A leucine sits among the charged and polar residues of a site on the HNH nuclease domain-containing protein from Streptomyces, offering a nanobody something greasy to lean on. None of these nanobodies has been made or assayed; structures and outcomes alike are computed.

Target: MEREAYTRKEIGERDGWECGHCLTPVPREADPRDPRAPQVDHITAVVQGGADTRDNVTISHRYCNADRWGLGRRCTPAQAGERLARAVVVYEARRGAAR

Starting nanobody: QVQLVESGGGLVQAGDSLRLSCAASGRIPSSGILGWFRQALGKEREFVAVIKWLDDSTYYTDSVKGRFTISRDNAKNTVYLQMNSLKPEDTAVYYCARGPRAAGGDYSNPDNVGYWGQGTQVTVSS

Modelled complex:
């Protein structure tokens, strides 16, 4: 199995800090629970035979990564951005009300 | 947010050449994927050509192979479509397009396009 070493910063700089799903900006730092938080995402999942290489990864938002794989929906980049925006509203409301 | 502005369209005769340009308003990252689609009157938008910014690899729809060449100028954030040996059936509005990396190489599907230009008309008379 082919494997390369890379960092989130390296992949983010390569990708212009633009989410590989929705094509909107990814912050370089964020609260780990924030839907906007930066992640390095496999384009083809490793468990499905995707290589752990620079060719097979992209910078992404935490939510856009999870939405793609966990929610069973396929959507355009614009639709992904809209769903992210709604997730951010919920996150901010809960953070403002937090315990 | 990326804006794409096409230019270079016009009215030409069959057999002529024309070069389209697409200027991106923001910096294109090295992993950027840009291309051209076209839409003839009464038809659906169809894939023409794509270039990957990282390595200049290209792919073309069969009807334009050997006649059209996609290229880029990284310093100008610009993608070009050189159209040679133009035919009346090439008449269409040509759209610059940018796709997401996560589409996994499916560049020909317009549903995977993230940003469209406004289009430039190309008309090829007999």
């Amino acid at each position: 199995m082919e494997r390369e070493a890379y960092t989130r910063k390296e992949i983010g700089e390569r990708d212009g800090w633009e989410c590989g799903h929705c094509l909107t900006p990814v912050p370089r730092e964020a609260d780990p629970r924030d839907p906007r938080a930066p992640q390095v995402d496999h384009i083809t999942a490793v468990v499905q035979g995707g290589a752990d290489t620079r060719d097979n990864v992209t910078i992404s938002h935490r939510y856009c990564n999870a939405d793609r794989w966990g929610l069973g929906r396929r959507c355009t980049p614009a639709q992904a951005g809209e769903r992210l925006a709604r997730a951010v509203v919920v996150y901010e409301a809960r953070r403002g009300a937090a315990r | 947010q990326v804006q794409l502005v096409e230019s270079g369209g016009g009215l030409v005769q069959a057999g002529d050449s024309l070069r389209l340009s697409c200027a991106a308003s923001g910096r294109i990252p090295s992993s950027g994927i840009l291309g051209w689609f076209r839409q003839a009157l009464g038809k659906e938008r169809e894939f023409v050509a794509v270039i990957k910014w990282l390595d200049d690899s290209t792919y073309y729809t069969d009807s334009v192979k050997g006649r059209f060449t996609i290229s880029r100028d990284n310093a100008k954030n610009t993608v070009y479509l050189q159209m040679n040996s133009l035919k009346p059936e090439d008449t269409a509005v040509y759209y610059c397009a940018r796709g997401p990396r996560a589409a996994g190489g499916d560049y020909s599907n317009p549903d995977n396009v993230g940003y469209w230009g406004q289009g430039t008309q190309v008309t090829v008379s007999s």

Numbering runs sequentially along each chain, without an antibody scheme. The binder's CDR1 loop meets target R14 and D15, while CDR3 reaches target E18, G20, H21 and that leucine, L23. Mutations always belong to the binder. Each variant is built on the working design, initially the starting nanobody, and replaces it only if predicted to bind better.

Q: If R101K and A102G are made, does predicted binding suffer?

A: Yes, it suffers. Binder R101 forms a salt bridge with target D15 and hydrogen-bonds to T58 and the E18 backbone, while binder A102 rests against target H21. The variant cannot be placed reliably, but lysine may lack the spread of donors that arginine offers.

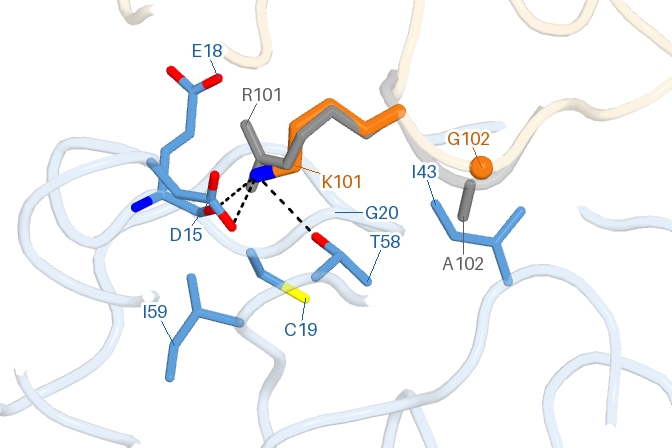
R101K and A102G near target D15, E18 and G20, with old side chains gray, new ones orange and target residues blue. Here and below, any dashes link polar atoms that lie close in one sampled model; the text follows the consensus of the predictions, so the two can differ.

Q: Do P100L and R101K leave predicted binding unchanged?

A: No, it goes down. Binder P100 lies against target L23 and P77, a nonpolar match. With the arginine also replaced and the new contacts uncertain, neither mutation can be blamed alone.

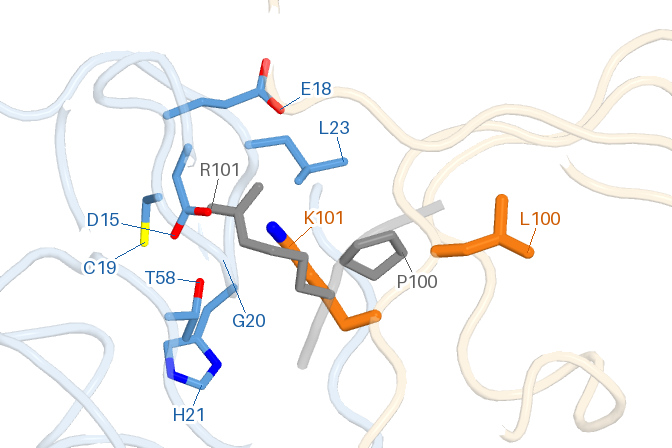
P100L and R101K near target D15, H21 and L23.

Q: What happens to predicted binding with P100L and N112H?

A: It weakens. Binder N112 only grazes target P77, and R101 is retained. Leucine may fit the proline's place poorly, though no trustworthy pose confirms this.

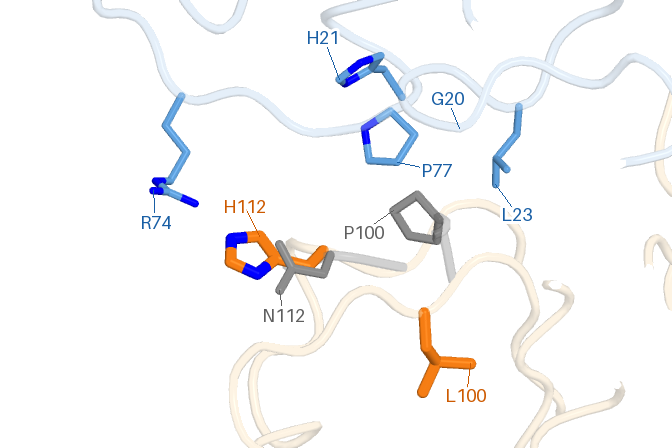
P100L and N112H, overlaid on the working design's pose, near target L23 and P77.

Q: Is the N112L, G114P variant predicted to bind better, worse or the same as the working design?

A: Worse. Both original residues merely brush the target, so their contacts explain little. Proline might restrict a backbone that glycine leaves flexible.

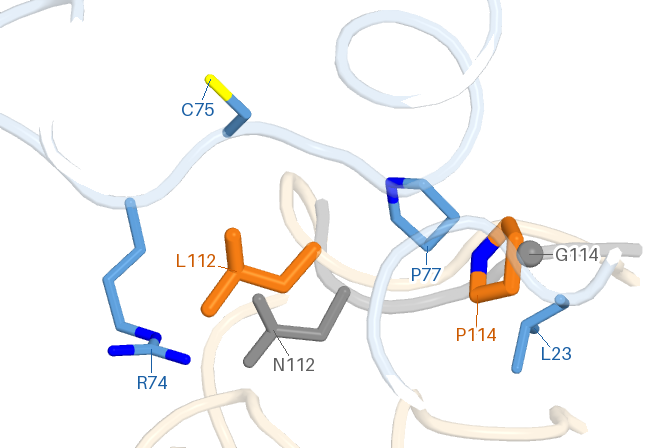
N112L and G114P near target L23, R74 and P77.

Q: In which direction do P100Y and G114A push predicted binding?

A: Nowhere much, so neither is kept. Tyrosine might substitute for proline against target L23 and P77, but its placement is uncertain.

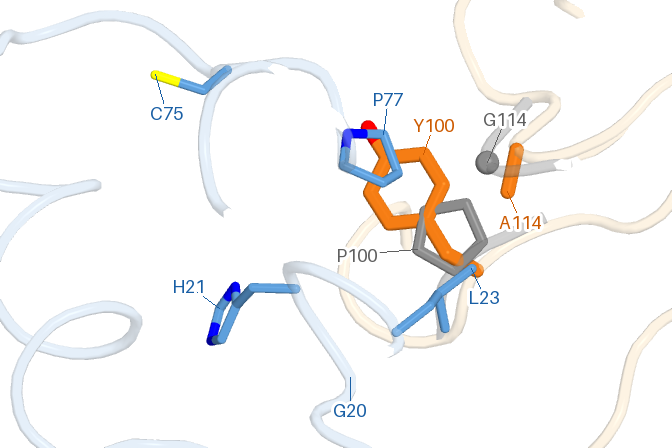
P100Y and G114A near target H21, L23 and P77.

Q: If S30A and G114N are made, does modelled binding suffer?

A: Yes. Binder S30 hydrogen-bonds to the target R14 backbone, and alanine lacks its hydroxyl. Asparagine also adds bulk near target L23 and P77. Without a dependable pose, either could be responsible.

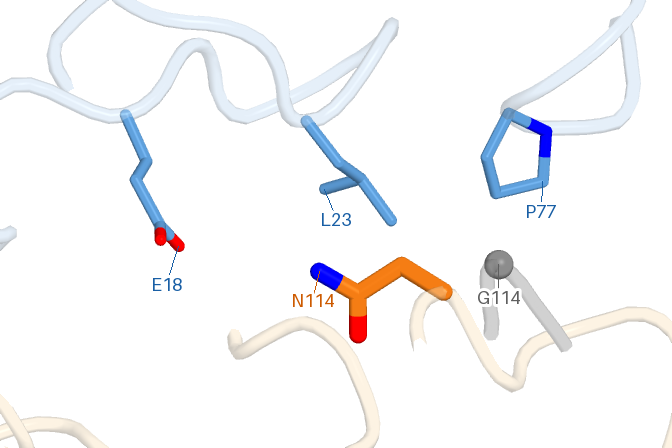
G114N near target E18, L23 and P77.

Q: Do R98N and N112R leave computed binding unchanged?

A: No, it falls. Binder R98 pairs its positive charge with target E18. The new arrangement is unclear, but neutral asparagine cannot keep that salt bridge, a plausible cost.

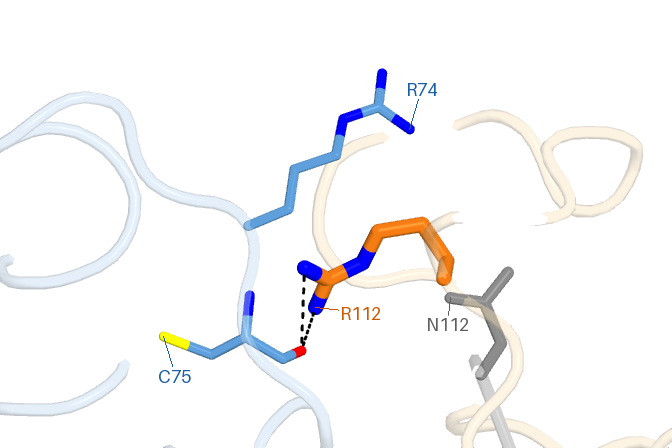
N112R near target R74 and C75.

Q: What happens to predicted binding with R101K and V113T?

A: It gets weaker. Binder V113 hardly reaches target P77, whereas R101 is extensively engaged. Lysine again accompanies a loss, suggesting that arginine matters, although the variant's own contacts are unresolved.

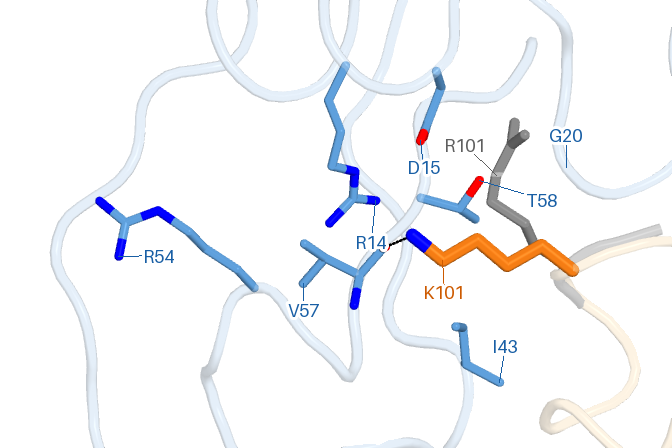
R101K near target R14, D15 and T58.

Q: Is the A102G, G114A variant expected to bind better, worse or the same?

A: Worse. Binder A102 shares a backbone hydrogen bond with target G20 and touches H21. Glycine could keep that bond but loses the methyl group; the uncertain structure leaves the cause open.

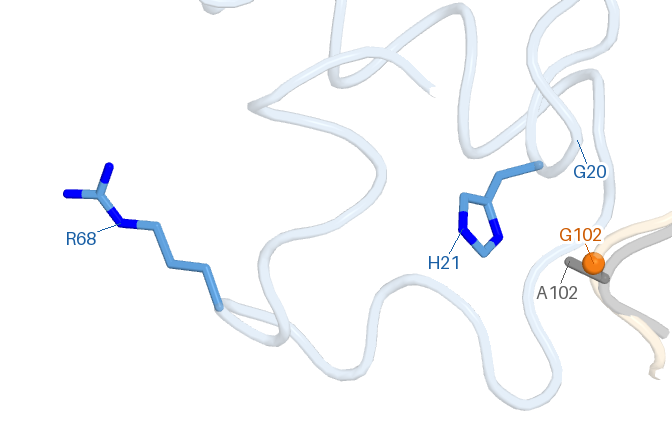
A102G near target G20, H21 and R68.

Q: In which direction do P29N and G114V push modelled binding?

A: Downward. Binder P29 sits against target D15. Losing its ring may loosen CDR1, or valine may crowd target L23, and no reliable pose separates these possibilities.

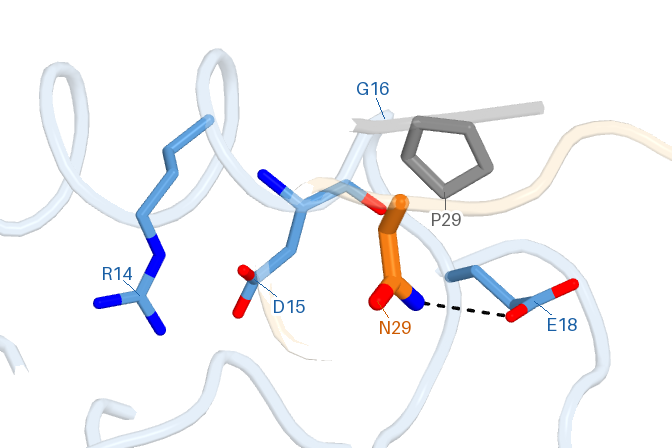
P29N near target R14, D15 and G16.

Q: If N112P and G114S are made, does predicted binding suffer?

A: Yes, it does. The original residues only skim target P77, and G114 also L23. The new contacts are unknown, so a disturbed CDR3 shape is just a guess.

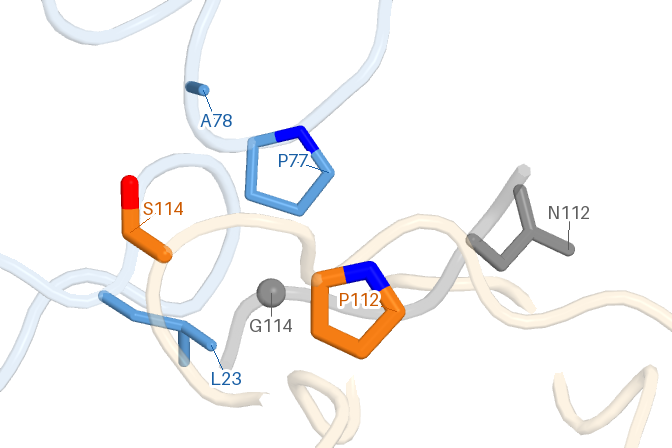
N112P and G114S, overlaid on the working design's pose, near target L23, P77 and A78.

Q: Do S31R and R101E leave expected binding unchanged?

A: No, it drops. Binder S31 and R101 both make polar contacts with target D15. Glutamate could repel that aspartate, and the new arginine could repel target R14, though their positions are doubtful.

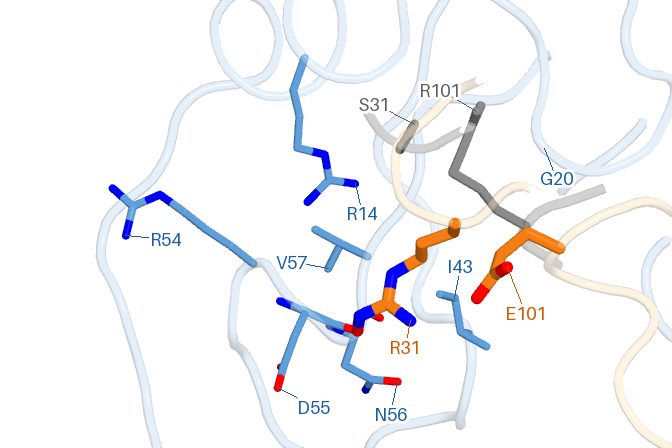
S31R and R101E near target R14, D55 and V57.

Q: What happens to computed binding with P100G and A102G?

A: Nothing really, and the working design stays. This removes side chains that meet target L23, P77 and H21, and yields no firm pose. The contacts do not explain the tolerance, which cautions against calling either residue essential.

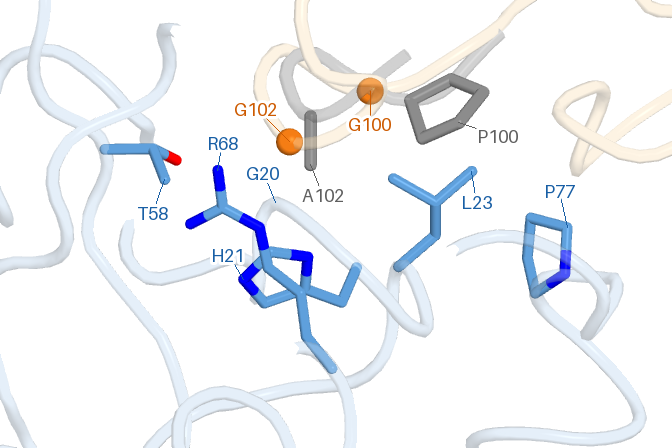
P100G and A102G near target G20, H21 and L23.

Q: Is the S31L, D111H variant predicted to bind better, worse or the same?

A: Worse. Binder S31 hydrogen-bonds to target D15, while binder D111 only brushes target T76 and P77. The new geometry is unsettled, but losses with both leucine and arginine suggest that position 31 suits a small polar residue.

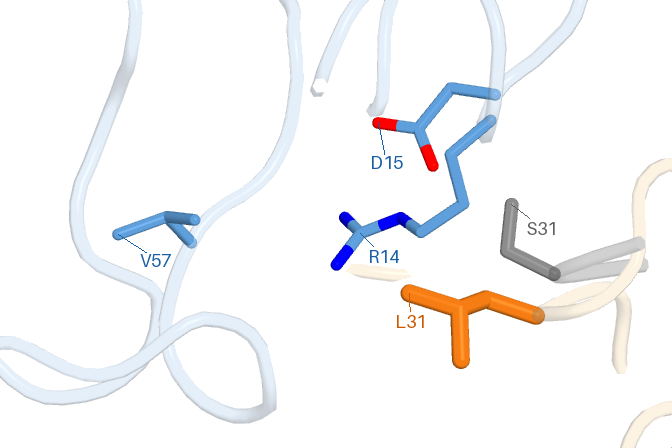
S31L near target R14, D15 and V57.

Q: In which direction do G99Y and D111S push predicted binding?

A: Sharply upward, and both enter the working design. Like their predecessors, binder Y99 only grazes target L23, and binder S111 target T76 and P77. Elsewhere, binder S31 gains a hydrogen bond to the target R14 backbone, and binder P100 gains contact with target H21. The pair may act indirectly by settling the loops, and neither earns the credit alone.

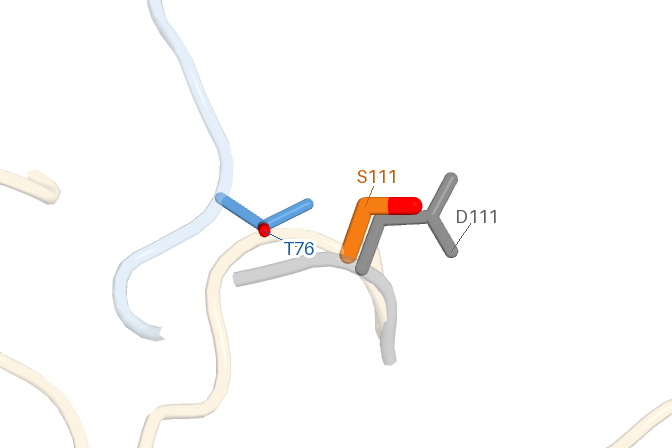
D111S near target T76.

Q: If S30E and Y115R are made, does modelled binding suffer?

A: No, it improves, and both are carried forward. Binder E30 keeps the backbone-to-backbone bond with target R14 but loses serine's additional bond. Binder R115, like tyrosine, lies against target L23 and hydrogen-bonds to its backbone, and binder P29 now also meets target G16. The new charges might complement target R14 and E18, although no new salt bridge appears.

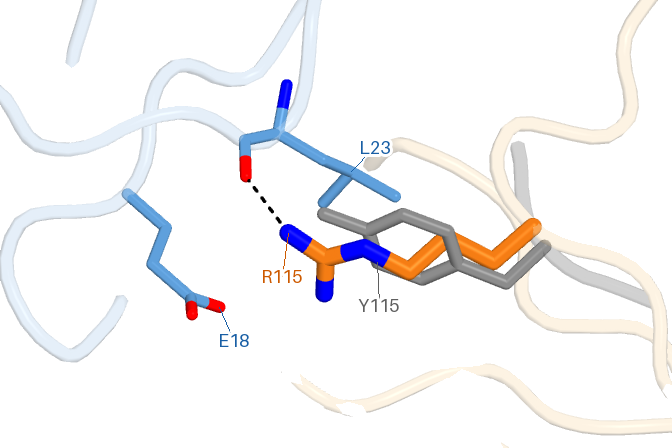
Y115R near target E18 and L23.

Q: Do W53F and Y99W leave predicted binding unchanged?

A: No, it goes up, and both are kept. Binder position 53, in CDR2, has no consistent target contact before or after, and position 99 still only skims target L23. However, binder L54 now rests on target R14, and binder P100 on target G20. Each mutation adjoins one of these residues, suggesting that the changed rings reposition their neighbours.

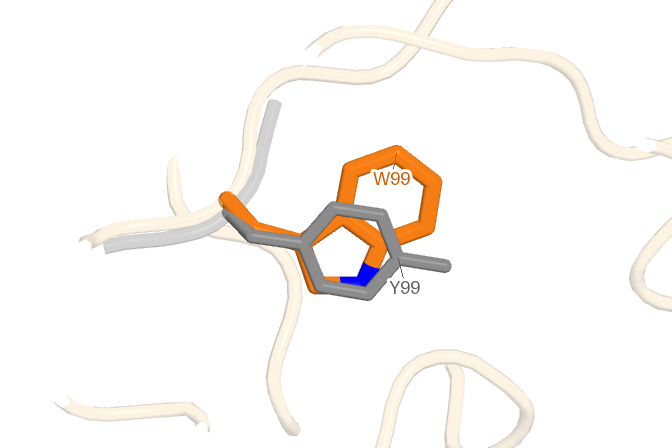
Y99W, with no target residue close enough to draw.

The best design carries S30E, W53F, G99W, D111S and Y115R, and is predicted to bind far better than the start, with a confidently modelled interface.

Final nanobody: QVQLVESGGGLVQAGDSLRLSCAASGRIPESGILGWFRQALGKEREFVAVIKFLDDSTYYTDSVKGRFTISRDNAKNTVYLQMNSLKPEDTAVYYCARWPRAAGGDYSNPSNVGRWGQGTQVTVSS

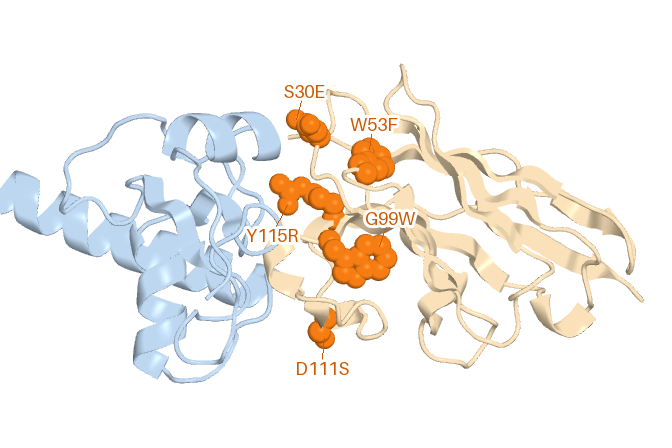
The final complex, with the target pale blue, the binder pale orange and side chains that differ from the start as orange spheres.

The predictions favor a binder that grips the target's backbone while covering L23. In CDR1, that means proline at 29 against target D15 and G16, a backbone bond from position 30 to target R14, and a small hydrogen-bonding side chain at 31. Binder L54 adds nonpolar contact with target R14.

In CDR3, they favor arginine at 98 for target E18, and a long hydrogen-bond donor at 115 for target L23. Compact binder P100 and A102 cover target G20 and H21, though both tolerate some substitutions. Arginine is also favored at 101, where it finally meets target I43, T58 and the backbone of D55 and V57, without its original salt bridge to D15.

Away from the main contacts, the predictions favor a large aromatic at 99, alongside phenylalanine at 53 and serine at 111. They discourage lysine or glutamate at 101, bulk at 31, removing the charge at 98, and replacing binder N112 or, usually, G114. Because every variant pairs its mutations, each single-position preference remains an inference.